The target is an antibiotic biosynthesis monooxygenase from Bacteroidota. The site on it was mostly helical, with smaller contributions from strands and loops, and it mixed charged side chains with aromatic and aliphatic ones.

Target sequence: MIVRIVTMEFKRENIEAFKKVFEEKKERIRSFSGCQYLELLQGTDARNNIFTTYSHWQSEEDLNNYRYSDLFKETWTETKALFSKKAVATSFTKLHTLG

The binder was an antibody Fv, which started as: VH: EVKLQESGPSLVKPSQTLSLTCSVTGDSITNPYWSWIRQFPGNRLEYMGFVDEEIPPIYNPSLKSRISITRDTSKNQYYLDLNSVTTEDTAVYYCANDDLDYWGQGTTVTVSS VL: DIELTQSPATLSVTPGNSVSISCRASQSLLGSSGFYSLFWYQQKSHESPRLLIKYASERASGIPSRFSGSGSGTDFTLSINSVETEDLAVYFCQQAKNIHPTFGGGTKLEIK

All structures and binding outcomes here were computed, not measured. Numbering is sequential along each chain and follows no antibody scheme. H: and L: mark the binder's heavy and light chains, and target residues have no prefix. Each variant was compared with the parent sequence, meaning the best design up to that point.

## Variant 1: H:D99Q/L:F35Y

The paired edits H:D99Q/L:F35Y were predicted to boost binding. In CDR-H3, H:D99 had formed a salt bridge with K80, whereas glutamine only grazed A81. In CDR-L1, tyrosine preserved the ring's contact with L82, reached A17 and hydrogen-bonded to N14, a bond beyond phenylalanine's side chain. Other contacts appeared too, including a salt bridge from H:E53 to K86. Neither edit could be credited alone, and both entered the parent sequence.

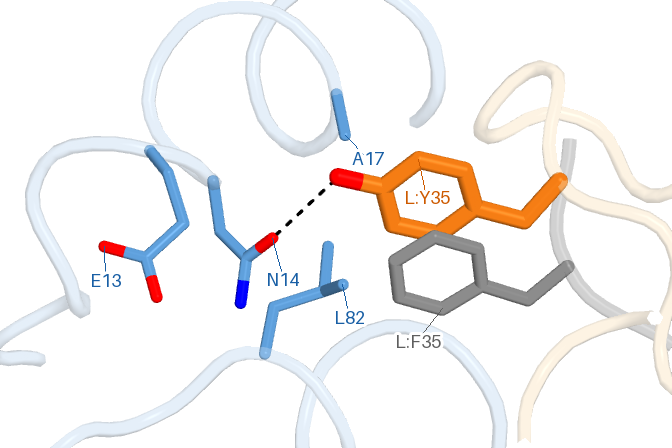
L:F35Y near E13, N14, A17 and L82, with the old side chain gray, the new one orange and target residues blue. In every panel, a dashed line is a polar contact in that particular model; only those that persist from model to model count as bonds in the text.

## Variant 2: L:S33T/L:I99V

With L:S33T/L:I99V, predicted binding was far weaker. L:S33 had touched A17 and hydrogen-bonded to E78 through both backbone and side chain, while L:I99 in CDR-L3 lay against K73 and E74. The variant could not be placed reliably on the target and was dropped. Threonine's extra methyl may have crowded the loop, or valine may have been too short.

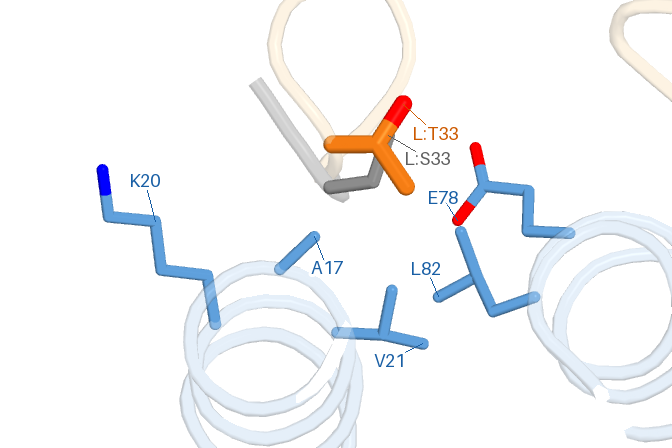
L:S33T among target residues A17, K20, V21, E78 and L82.

## Variant 3: H:Y33Q/L:S32Q

H:Y33Q/L:S32Q was predicted to diminish binding sharply. H:Y33 in CDR-H1 had rested against W76, T77 and K80, with hydrogen bonds to T77. L:S32 had nestled against V21 and E24, its backbone bonded to E78. No trustworthy complex emerged, leaving open whether the lost ring or the longer replacement for serine mattered more. Neither edit was kept.

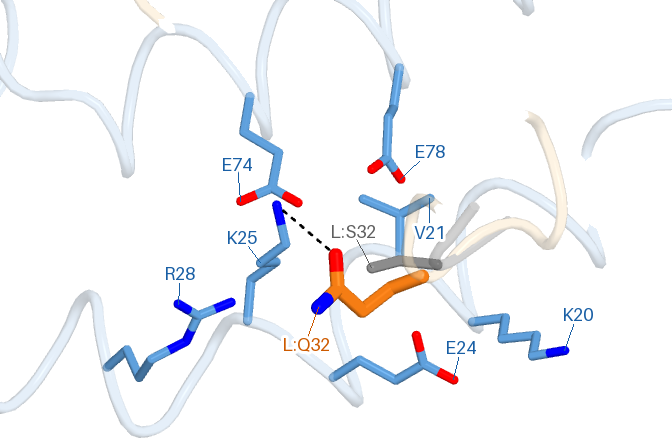
L:S32Q with target residues including V21, E24 and E78.

## Variant 4: L:Y55I

The single edit L:Y55I gave weaker predicted binding, so tyrosine stayed. This CDR-L2 residue had only brushed A81, yet with isoleucine the binder's placement became uncertain. So light a contact did not explain the loss, although the ring may have supported neighbouring loops.

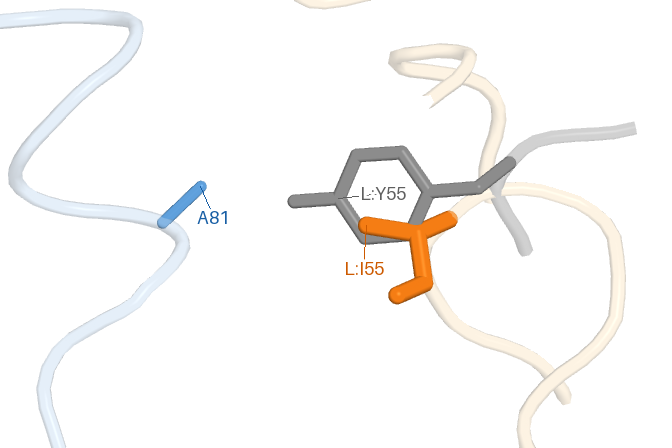
L:Y55I beside target residue A81.

## Variant 5: H:E54F

H:E54F left predicted binding essentially unchanged. The CDR-H2 glutamate had formed a salt bridge with R4. Phenylalanine gave that up, retained the backbone hydrogen bond to R67 and the contact with W76, and reached A87, V88 and A89. New nonpolar contact apparently offset the lost charge pair. The parent sequence kept its glutamate.

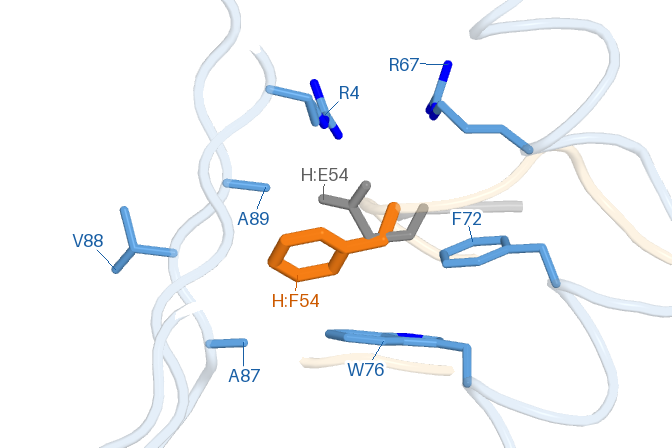
H:E54F among target residues R4, R67, F72, W76, A87, V88 and A89.

## Variant 6: H:D52K/H:E54W

Predicted binding was much weaker after H:D52K/H:E54W, and the pair was discarded. H:D52 had made only glancing contact with W76, while H:E54 engaged R4, R67 and W76. The new contacts could not be established. Because phenylalanine had been tolerated at H:54, the charge reversal near a lysine-rich surface was a reasonable suspect, but tryptophan's greater bulk could also have been responsible.

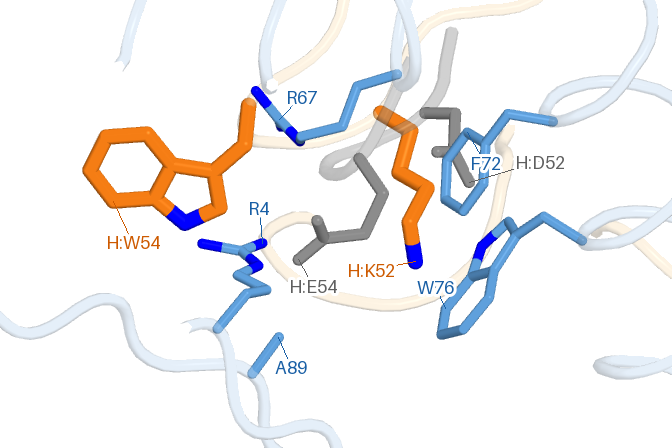
H:D52K/H:E54W laid onto the parent sequence's pose, near R4, R67, F72, W76 and A89.

## Variant 7: L:G31V/L:Y35V

Introducing L:G31V/L:Y35V was predicted to diminish binding greatly. L:G31 had skimmed E78, and L:Y35 had bonded to N14 while lying against A17 and L82. The variant had no dependable bound arrangement and was set aside. Valine lacks both tyrosine's reach and glycine's backbone freedom, so either edit could have unsettled CDR-L1.

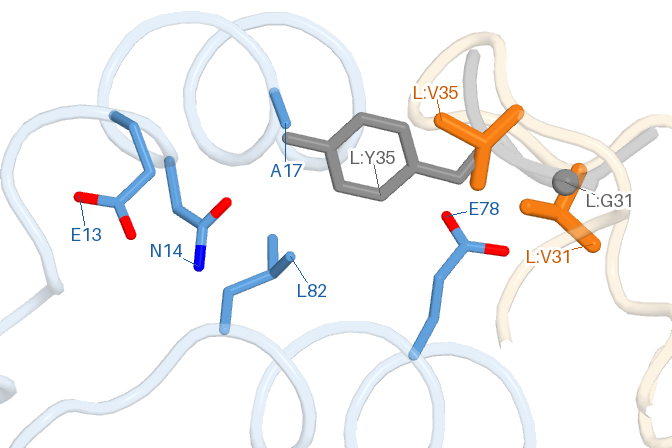
L:G31V/L:Y35V with target residues E13, N14, A17, E78 and L82.

## Variant 8: H:E53A

H:E53A weakened predicted binding. Glutamate had paired with K86, whereas alanine made no consistent contact with the target. As the only edit, it suggested that a negative charge within reach of this lysine was useful, and H:E53 was retained.

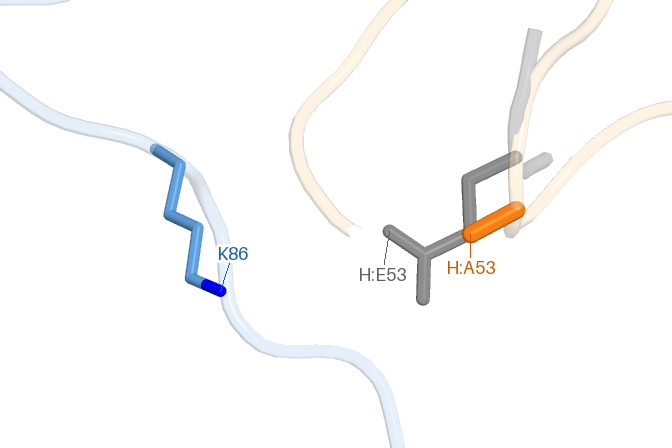
H:E53A beside target residue K86.

## Variant 9: H:P32M

With H:P32M, predicted binding was far stronger. Proline had leaned on K80, while methionine merely brushed K86. Nearby, however, H:N31 gained a backbone-to-backbone hydrogen bond with K86, and H:Y33 gained contact with F83 and K86. The contacts of H:E54 with W76 and of L:I99 with E74 disappeared.

Proline restricts backbone geometry, so replacing it may have let CDR-H1 settle differently, with the benefit arriving through its neighbours. The edit joined the parent sequence.

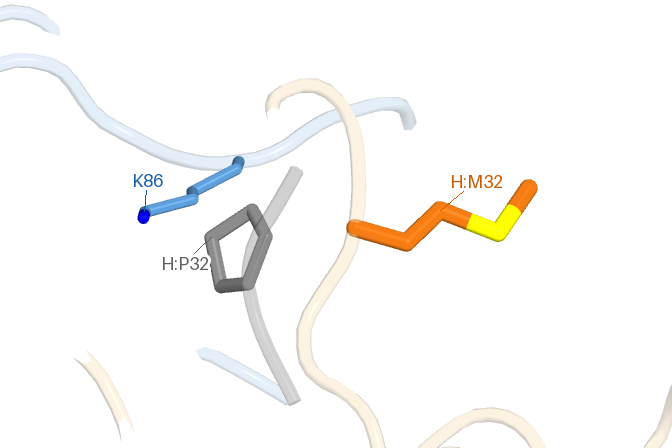
H:P32M near K86, with the old binder laid onto the new pose.

## Variant 10: L:G31E

L:G31E was predicted to diminish binding and was not adopted. Where glycine had scarcely met E78, glutamate pressed against it and brought two negative charges together. L:S33 also lost a hydrogen bond to E78. Repulsion, perhaps combined with crowding, probably outweighed the added contact.

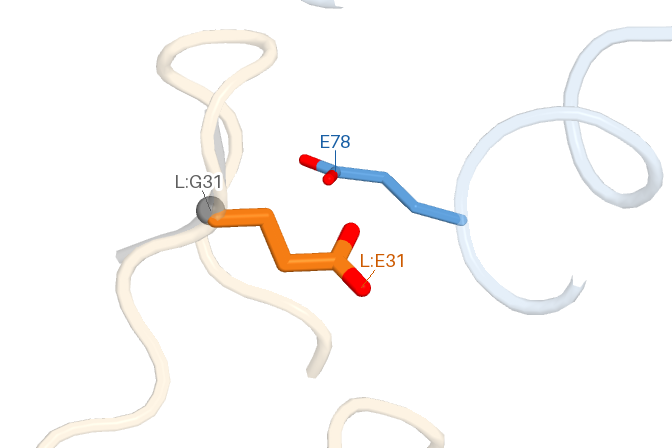
L:G31E beside target residue E78.

## Variant 11: H:I55T/L:G31D

The combination H:I55T/L:G31D made predicted binding far weaker. At H:55, threonine still met F72 and W76, though it offered these rings less nonpolar surface than isoleucine. Aspartate at L:31 again set an acid against E78. L:S33 lost its backbone bond to E78, and H:Q99 lost its hold on A81 and the K80 backbone. The result fitted the repulsion inferred for glutamate, but threonine's share was unknown. Both edits were dropped.

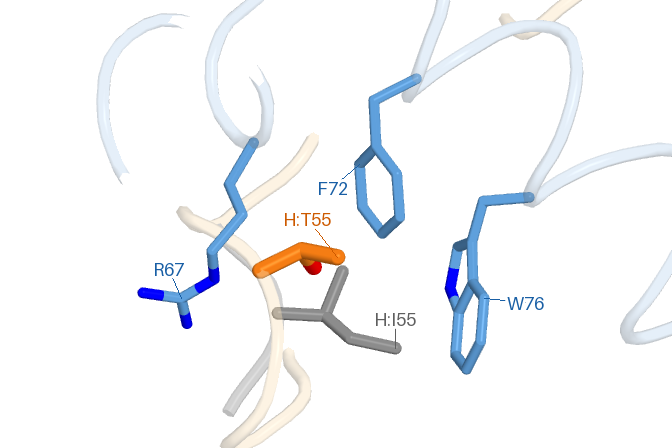
H:I55T with target residues R67, F72 and W76.

## Variant 12: L:I99W

L:I99W made no appreciable difference to predicted binding. Tryptophan lay against K73 as isoleucine had, suggesting that this position had room for a large ring but little use for one. Isoleucine remained in the parent sequence.

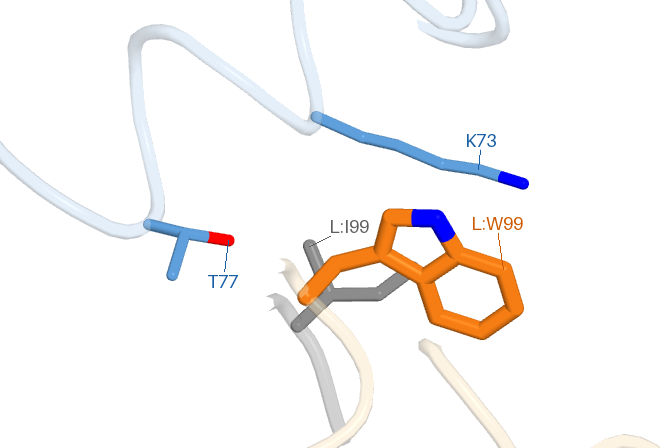
L:I99W near target residues K73 and T77.

## Variant 13: H:Y33F

After H:Y33F, predicted binding was weaker, and the edit was left behind. Phenylalanine kept tyrosine's contacts with K80, F83 and K86 and even added W76, so the contacts did not account for the decline. Possibly the polar hydroxyl had suited the neighbouring lysines better than a bare ring.

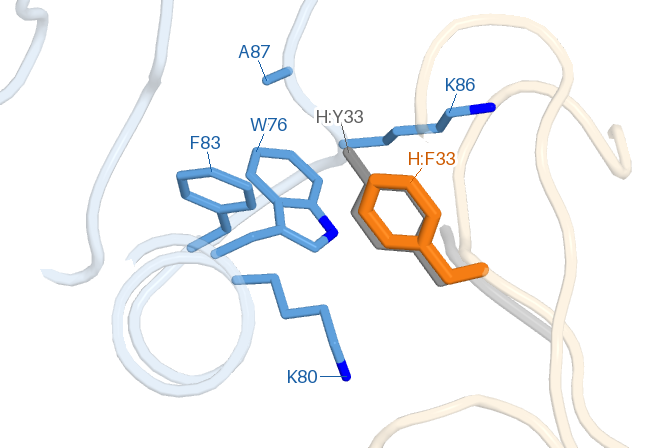
H:Y33F among target residues W76, K80, F83, K86 and A87.

## Variant 14: L:S32G/L:S33A

L:S32G/L:S33A was predicted to diminish binding severely. Glycine at L:32 kept the backbone bond to E78 but lost serine's contact with V21 and its side-chain bonds to E24 and E78. Alanine at L:33 still touched A17 but no longer bonded to E78, and L:Y35 lost its bond to the E13 backbone. Small hydroxyl donors appeared well matched to this acidic patch, although the serines' individual contributions were not separated. Both serines stayed.

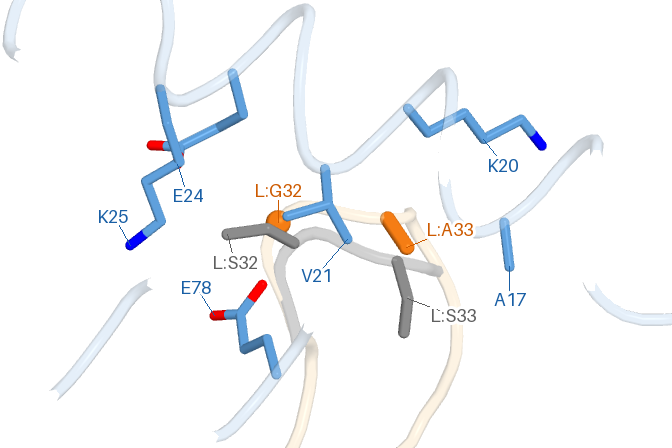
L:S32G/L:S33A with target residues A17, K20, V21, E24, K25 and E78.

## Variant 15: H:Y33D

H:Y33D was predicted to boost binding. The ring's contacts with K80, F83 and K86 gave way to salt bridges with both lysines. H:D52 switched its salt bridge from K86 to K80 and gained a hydrogen bond to W76. A backbone bond from H:T30 to K86 appeared as that from H:N31 vanished, and H:F50 lost contact with K80.

Taken with the phenylalanine result, this suggested that complementary charge mattered more here than aromatic surface. The earlier glutamine had lacked that charge and had come with another edit. Aspartate was carried into the parent sequence.

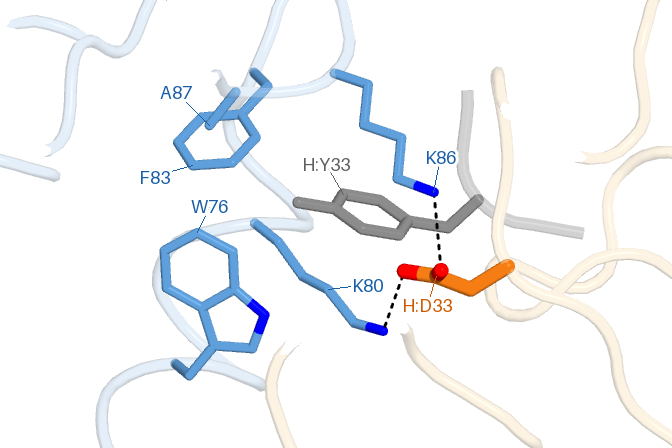
H:Y33D among target residues W76, K80, F83, K86 and A87.

## Variant 16: H:T30E

With H:T30E, predicted binding stayed about the same. Both residues hydrogen-bonded to K86 through the backbone, and glutamate added no salt bridge, which probably explained why the side chain mattered little. Threonine was kept.

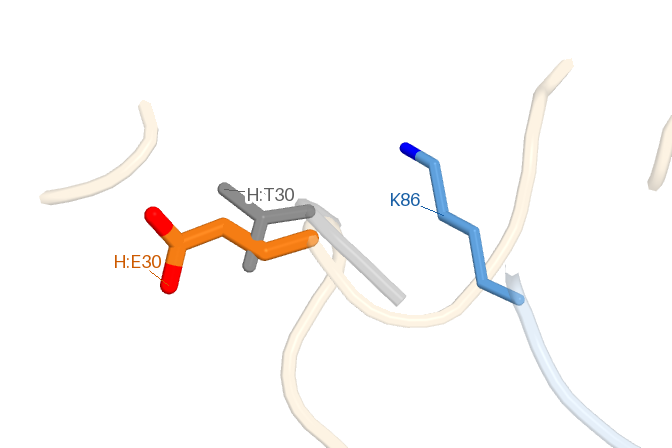
H:T30E beside target residue K86.

## The resulting design

The best design overall was variant 15, carrying H:P32M/H:Y33D/H:D99Q/L:F35Y. Its predicted binding was far stronger than the starting design's, and its interface was modelled with confidence.

Final sequence: VH: EVKLQESGPSLVKPSQTLSLTCSVTGDSITNMDWSWIRQFPGNRLEYMGFVDEEIPPIYNPSLKSRISITRDTSKNQYYLDLNSVTTEDTAVYYCANDQLDYWGQGTTVTVSS VL: DIELTQSPATLSVTPGNSVSISCRASQSLLGSSGYYSLFWYQQKSHESPRLLIKYASERASGIPSRFSGSGSGTDFTLSINSVETEDLAVYFCQQAKNIHPTFGGGTKLEIK

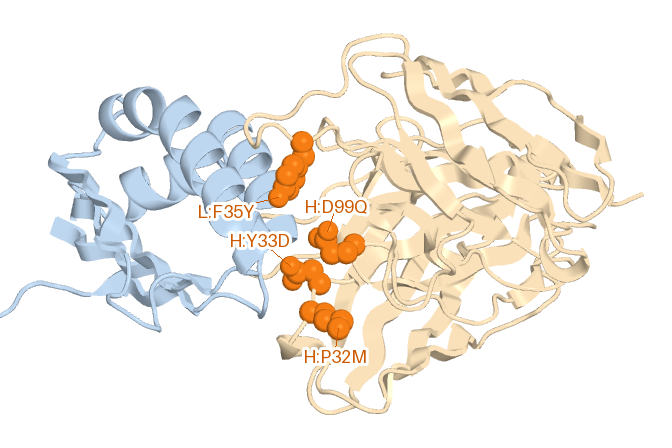
The whole final complex, with the target pale blue, the binder pale orange and side chains that differ from the start as orange spheres.

Around K80 and K86, the predictions favored acidic heavy-chain residues. Single edits supported H:D33 and H:E53, while H:D52 and H:D98 also formed salt bridges in the final model. Methionine was strongly preferred to proline at H:32. Nearby, H:I55 supplied nonpolar contact with F72 and W76, and H:54 accepted either glutamate or phenylalanine.

In the light chain, the predictions favored glycine at L:31, small hydroxyl-bearing serines at L:32 and L:33 facing E24 and E78, and tyrosine at L:35 spanning N14, A17 and L82, although the evidence for these last three positions came from paired edits. Tyrosine was also preferred to isoleucine at L:55. Extra bulk at L:99 and extra charge at H:30 brought no predicted gain. The changes to avoid were placing an acid beside E78, stripping both serine hydroxyls, removing the charge at H:53 and, less certainly, adding a lysine near the target's own lysines.